# Fitting a nanobody to an IraD/Gp25-like domain

How does a binder cover a greasy patch without stranding the charges around it? The target, an IraD/Gp25-like domain-containing protein from Actinomycetota, offers valines and leucines ringed by arginines, a lysine and a glutamate. Covering them displaces water, and any buried charge needs a new partner.

All structures and outcomes here come from computer prediction, not experiment.

Target: MAFQKSRKLYLVPSTFGDEYDPDFAPQPSSLEELPDIEPWLKRFVVNLLEIWIGQRAPQQLSRWCHRAIYQELVRKIGSISTLPRVRKIYRSQPIEGVEEVTVTLRFGDRIRSLVLRFEGVDKRWLCTELFLI

Starting nanobody: QVQLQESGGGSVQPGGSLTLSCAASGYTSSSSDMGWFRQAPGKENEGVAAIDDDDGETTYADSVKGRFTISRDNAKDTVYLRMNSLKPEDTAIYYCASLLWFDLSGDGVTYWGQGTQVTVSS

Folding the sequences together gives this model.
């Protein structure tokens, strides 16, 4: 696992609820029930960056973010002043229904990495990790 | 704020030529890939051509390869689409777009222009 050495083995789908109390576990979705990840991811990243430059209301992503991730997204409004250029995308599927994504972004002469994790639950992709290094 | 303004649309007969222009303002010209998209009546939006900001790499939809050329004049912050050998199937509203993702999918568009009509008819 590229970001967390203590993550569970990839033999079982990882969902928001798999690591926690099953009282309120979201239901994992099959790949057939989910939007194709690549077009969805591209739109998600566009919307995310537009929110951070203050040009899009953050509520437009609230249904696709875990609560803690939505709070992080809102906290970063205004933290960038211009849209970056995408350099490279790295994707991996540690298990079915989980996408780990790193997008390398150029902000002028500075390179930063946008790190994301999506879990397929309740017939949608849900962002469960988000940070910009 | 990025603003994109298309011009150069119009009516031509089959086999004719038109050149579309897209003037960009609000700092898009400094670091953004650009593309042209079109929407014909009753059809979905489709990517036509795109040009990479860094190295000038271009990509085209199969339906327009060899007939259309995208180019960029950085001194004027303007992107062009030269359209030759026009066919009735090329009739559409053409949109300039700034791109986060360099492809013709439309999923990575950050800003859209207002569109300009191209009509190719006998």

Numbering is sequential along each chain, with no antibody scheme. Initially, the nanobody's CDR3 loop lies across the target's helical Lys42 and Val46 and strand residue Val86, while CDR1 and CDR2 aspartates pair with target Arg85. Every trial substitutes nanobody residues in the incumbent, the best design so far.

## Trial 1

Q: What do Leu100Met and Asp107Glu do in CDR3?

A: The modelled interaction gets stronger, and both are kept. Met100 retains leucine's packing on target Val46, Leu49 and Val86, trades Val45 for Leu83 and Pro84, and gains a backbone hydrogen bond with Val86. Its flexibility may suit this patch. Glu107 exchanges a salt bridge to target Arg43 for a backbone hydrogen bond.

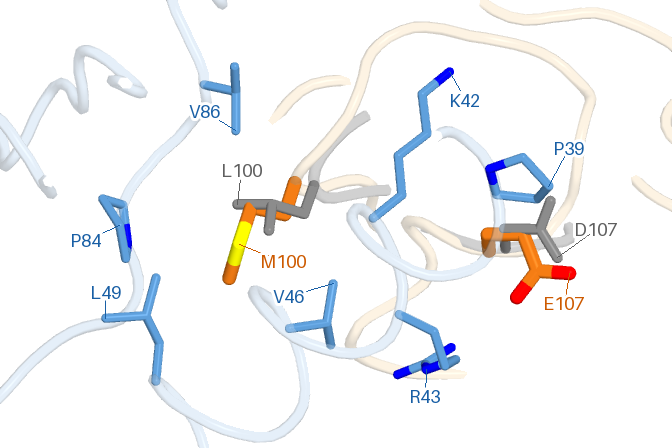
Leu100Met and Asp107Glu near target Arg43, Val46 and Val86, with old side chains gray, new ones orange and target residues blue. Throughout, dashed lines are the polar contacts of just the one model drawn; the text follows the consensus of the predictions, so the two can differ.

## Trial 2

Q: How do Ser32Lys in CDR1 and Leu99Val in CDR3 fare?

A: They bring a large predicted loss. Both original residues only graze target Arg85. Lys32 now rests on target Leu83, while Val99 makes no lasting contact. A positive charge near Arg85 may be unwelcome.

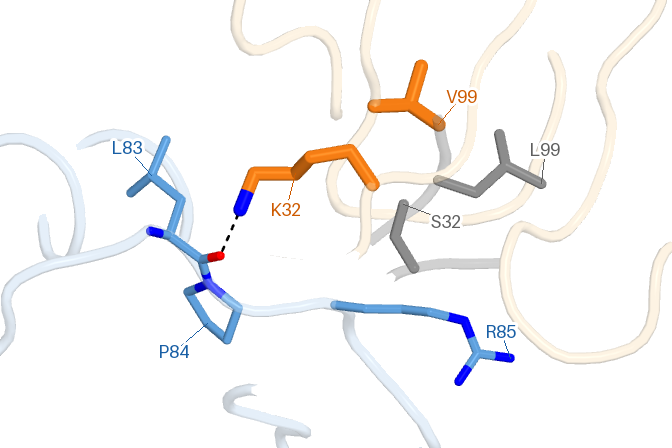
Ser32Lys and Leu99Val beside target Leu83, Pro84 and Arg85.

## Trial 3

Q: What about two CDR3 isoleucines, Leu99Ile and Thr110Ile?

A: The pair is predicted to be very damaging. Ile110 touches target Leu83 as threonine does, Ile99 stays off the target, and nanobody Met100 leaves target Pro84. These small changes hardly explain the result, though branching near the backbone at 99 might disturb the loop.

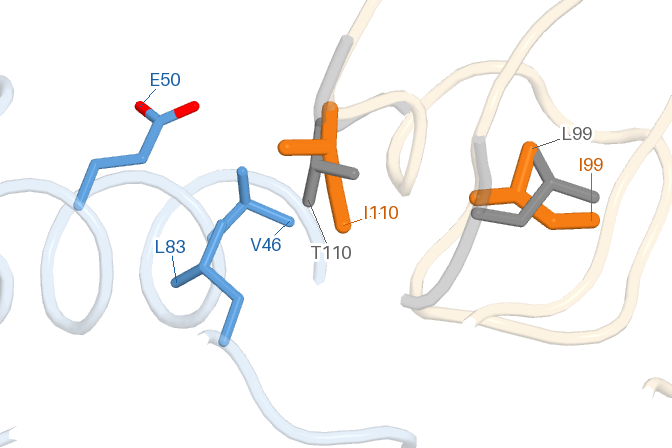
Thr110Ile and Leu99Ile with target Val46, Glu50 and Leu83.

## Trial 4

Q: What follows from Asp53Gly and Asp54Phe in CDR2?

A: The modelled interaction gets weaker. Both aspartates form salt bridges with target Arg85, and neither replacement holds a contact. Losing that charge pairing is the likely cost.

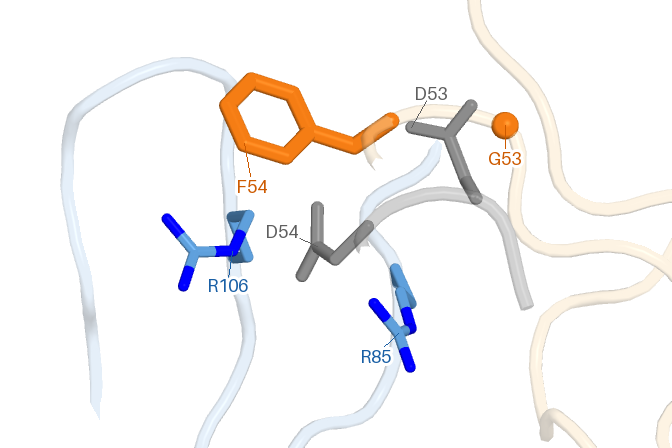
Asp54Phe and Asp53Gly near target Arg85 and Arg106.

## Trial 5

Q: How does CDR3 take Glu107Tyr and Thr110Arg?

A: It comes out far behind in the prediction. Tyr107 gives up an acid's charge and its packing on target Lys42. Arg110 adds a salt bridge to target Glu50 and a hydrogen bond to Gln55. However, nanobody Tyr111 loses its own Gln55 bond and Met100 its backbone bond to Val86, possibly outweighing the additions.

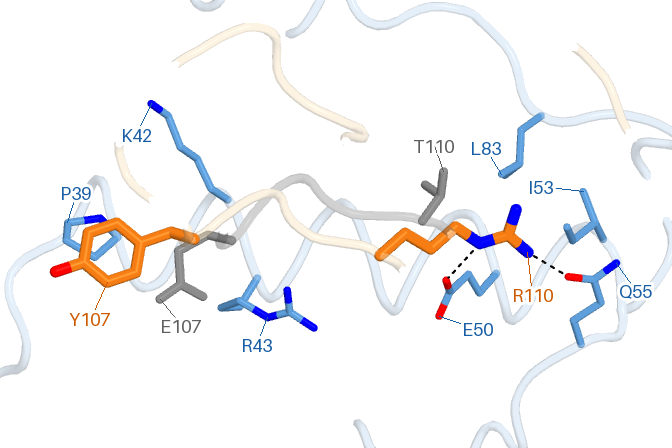
Glu107Tyr and Thr110Arg with target Lys42, Arg43, Glu50 and Gln55.

## Trial 6

Q: What happens with Asp33Trp in CDR1 and Asp54His in CDR2?

A: They are predicted to weaken binding. Both salt bridges to target Arg85 disappear: Trp33 lies against the arginine instead, and His54 finds no stable partner. Nanobody Trp101 also loses its hydrogen bond to the target's Lys42 backbone. Aromatic packing seems a poor replacement for charge here.

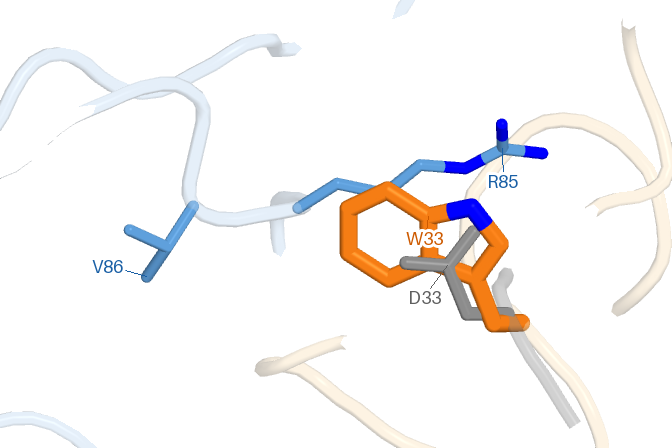
Asp33Trp beside target Arg85 and Val86.

## Trial 7

Q: Where do Asp53Glu in CDR2 and Met100Trp in CDR3 lead?

A: To a large predicted loss. The nanobody cannot be placed reliably, so its new contacts are unknown. Glutamate preserves charge, whereas rigid tryptophan may overfill methionine's place among target Val46, Leu49 and Val86.

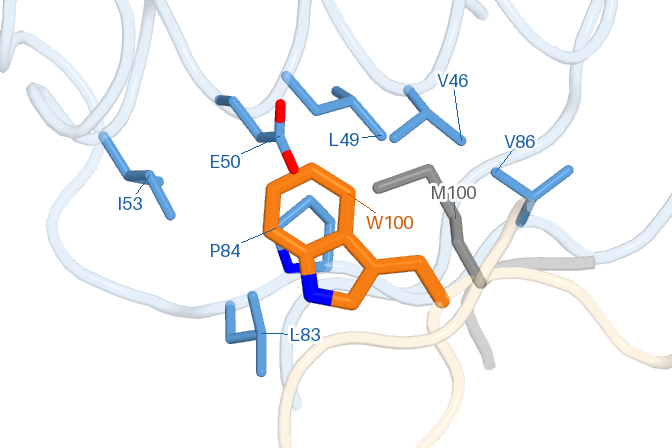
Met100Trp among target Val46, Leu49, Leu83 and Val86.

## Trial 8

Q: And Met100Trp with Gly108Trp, both in CDR3?

A: The modelled interaction gets much weaker. Trp100 reaches the hydrophobic patch but lacks methionine's backbone bond to target Val86. Where glycine only skims target Val46, Trp108 presses on Lys42, Arg43 and Val46. The nanobody shifts, suggesting crowding that its new salt bridges cannot offset.

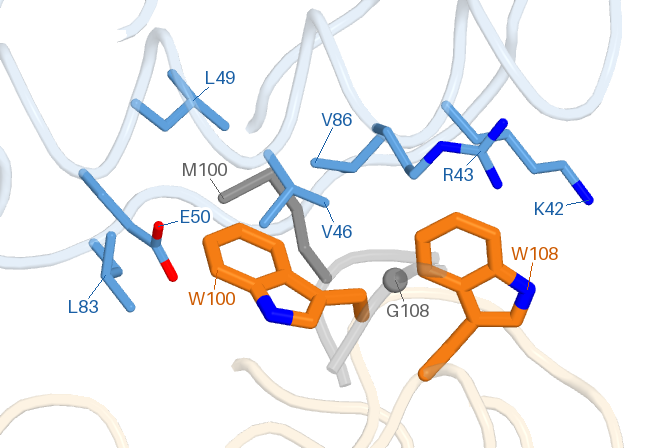
Met100Trp and Gly108Trp against target Lys42, Arg43, Val46 and Val86.

## Trial 9

Q: What is the effect of Glu107Asp and Thr110Leu in CDR3?

A: They are predicted to weaken binding sharply. Asp107 keeps glutamate's contacts with target Pro39, Lys42 and Arg43. Leu110 meets target Leu83 as threonine does, while nanobody Met100 loses touch with it. The contacts leave the size of this drop unexplained.

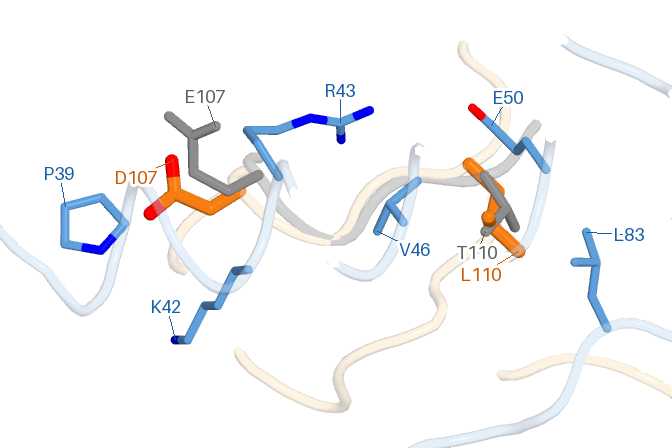
Glu107Asp and Thr110Leu with target Pro39, Lys42, Arg43 and Leu83.

## Trial 10

Q: How do Asp53Gly in CDR2 and Glu107Asp in CDR3 behave together?

A: They are predicted to be tolerated, with about no change, so the incumbent stays. Gly53 forfeits the salt bridge to target Arg85, and Asp107 rests on Arg43 without the backbone bond. Since both look affordable, suspicion falls on Asp54Phe in trial 4 and Thr110Leu in trial 9.

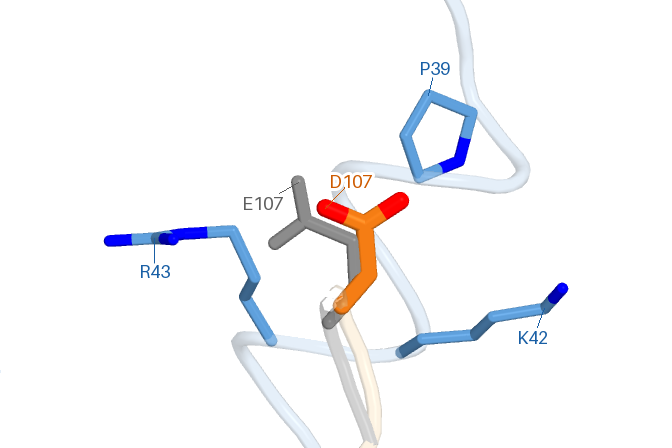
Glu107Asp beside target Pro39, Lys42 and Arg43.

## Trial 11

Q: What do Trp101Glu and Gly106Ala do to CDR3?

A: They are predicted to be severely damaging, and no dependable binding arrangement emerges. Trp101 normally nestles against target Lys42, Val45, Val86, Ile89 and Val103, mostly nonpolar surroundings that probably resist a charge. Gly106 only brushes target Arg43, but its flexibility could matter too.

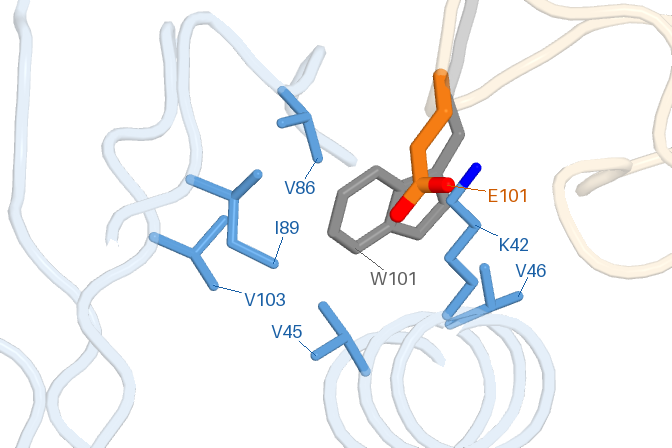
Trp101Glu, laid onto the incumbent's pose, near target Lys42, Val45, Val86 and Ile89.

## Trial 12

Q: What about Trp101Ile and Thr110His in the same loop?

A: This is a predicted gain, and both join the incumbent. Ile101 covers target Lys42, Val46 and Val86, giving up tryptophan's hydrogen bond and longer reach. His110 leaves target Leu83 to lie against Glu50 and hydrogen-bond to Gln55. Arg110 reaches those partners too in trial 5, so histidine's compactness may matter, though neither substitution is tested alone.

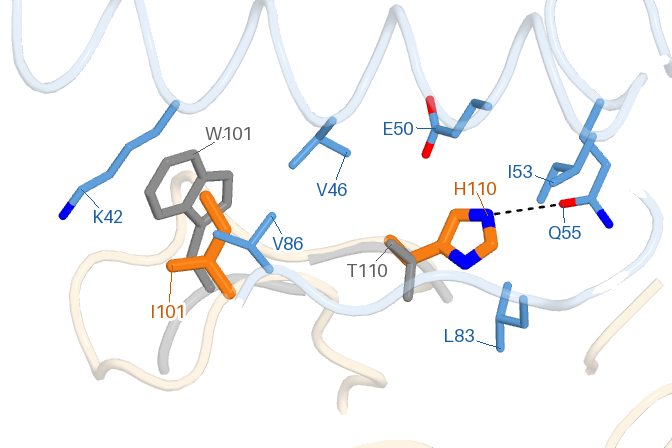
Trp101Ile and Thr110His with target Lys42, Val46, Glu50, Gln55 and Val86.

## Trial 13

Q: How do Asp54Glu in CDR2 and Ile101Tyr in CDR3 compare?

A: They come out far behind in the prediction. Asp54 bridges target Arg85 and Arg106, but Glu54 holds only Arg106. Tyr101 extends isoleucine's packing to target Val45 and Ile89, perhaps burying its hydroxyl unfavorably. Either could be responsible.

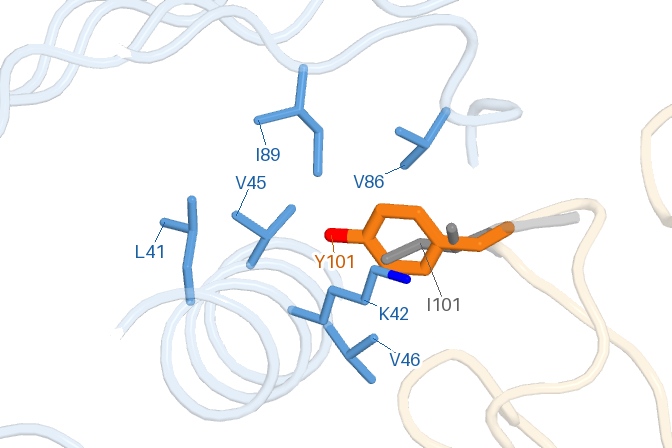
Ile101Tyr among target Lys42, Val45, Val46, Val86 and Ile89.

## Trial 14

Q: What comes of Gly108Tyr and Tyr111Asn in CDR3?

A: The modelled interaction gets far weaker. Asn111 loses tyrosine's hydrogen bond to target Gln55. Tyr108 pushes onto target Lys42, Arg43 and Val46, the nanobody moves, and its Glu107 loses contacts along that helix. As with Trp108, the ring probably lacks room.

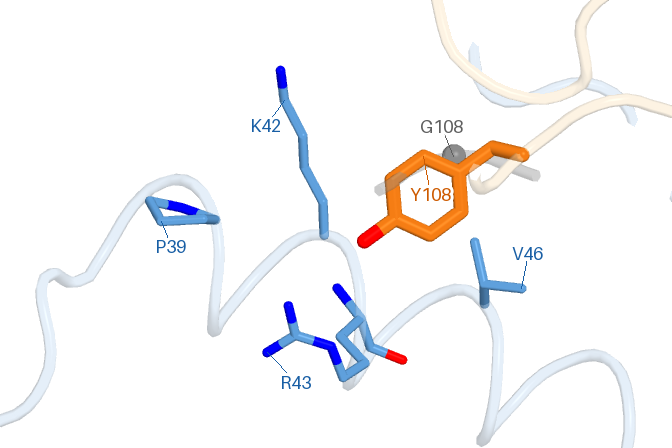
Gly108Tyr against target Pro39, Lys42, Arg43 and Val46.

## Trial 15

Q: How does CDR3 respond to Met100Glu and Gly108Gln?

A: With a large predicted loss and no trustworthy placement. Glutamate would put a charge where methionine covers target Val46 and Leu49, and glutamine would add bulk where glycine skirts the helix. Both are plausible causes.

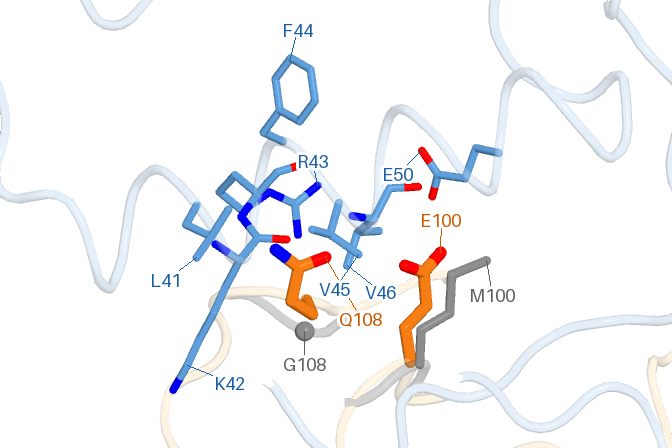
Met100Glu and Gly108Gln, laid onto the incumbent's pose, near target Lys42, Arg43 and Val46.

## Trial 16

Q: What happens when Glu107Asp accompanies Tyr111Gln in CDR3?

A: The pair is predicted to strengthen binding and is carried forward. Asp107 replaces glutamate's backbone bond to target Arg43 with a salt bridge, which may help. Gln111 only grazes target Gln55, so tyrosine's hydrogen bond there appears dispensable. The credit cannot be divided.

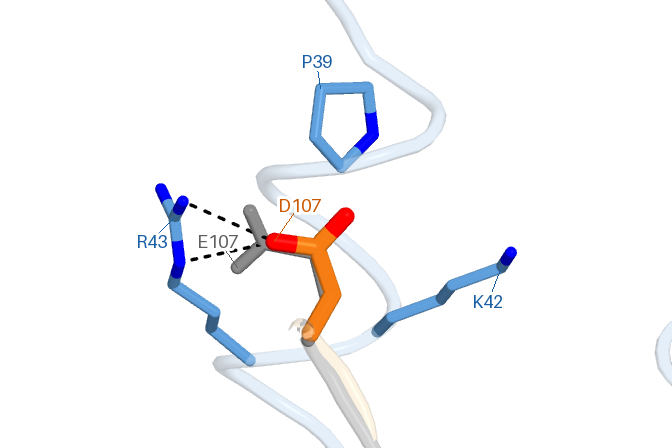
Glu107Asp with target Pro39, Lys42 and Arg43.

## Trial 17

Q: What do Asp53Glu in CDR2 and Met100Gln in CDR3 bring?

A: They are predicted to be highly damaging. Glu53 gains a salt bridge to target Arg85. Gln100 keeps the Val86 backbone bond and adds one to Pro84, but leaves Leu49. The nanobody shifts, its Asp107 losing the Arg43 bridge and His110 leaving Glu50. An amide probably suits this greasy patch poorly.

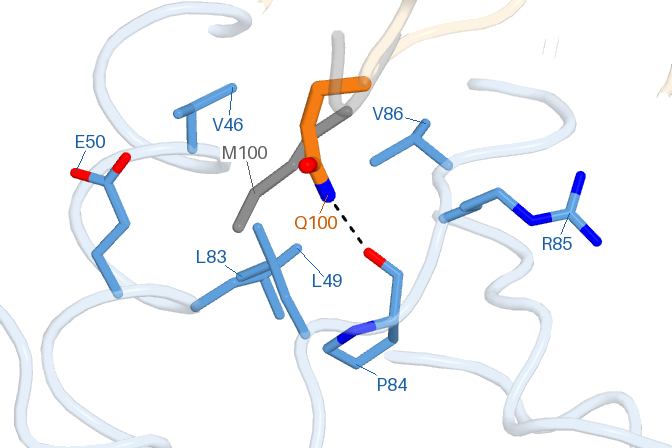
Met100Gln near target Val46, Leu49, Pro84 and Val86.

## What this target wants

The best design comes from trial 16. It carries Leu100Met, Trp101Ile, Thr110His and Tyr111Gln, has a confidently modelled interface, and finishes far ahead of the start in the prediction.

Final nanobody: QVQLQESGGGSVQPGGSLTLSCAASGYTSSSSDMGWFRQAPGKENEGVAAIDDDDGETTYADSVKGRFTISRDNAKDTVYLRMNSLKPEDTAIYYCASLMIFDLSGDGVHQWGQGTQVTVSS

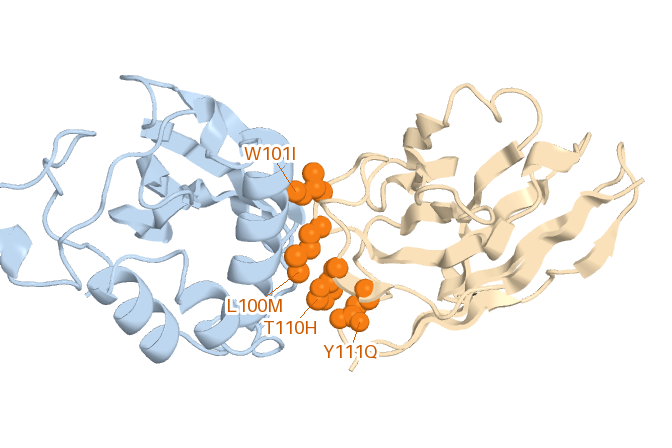
The final complex, with the target pale blue, the nanobody pale orange and side chains that differ from the start as orange spheres.

The predictions favor a nonpolar center: nanobody Met100 on target Val46 and Leu49, backbone-bonded to Val86, with Ile101 alongside. Around it, they favor nanobody acids facing target bases: Asp33 at Arg85, Asp54 at Arg85 and Arg106, Asp103 at Lys42, and an acid at 107 near Arg43. Polar His110 meets target Glu50 and Gln55.

Because substitutions come in pairs, individual preferences remain inferences. The predictions argue against polar or oversized residues at nanobody position 100, glutamate or tyrosine at 101, and isoleucine, leucine or arginine at 110. They favor leaving Leu99, Asp54 and Gly108 alone, and avoiding extra contacts that push CDR3 out of place.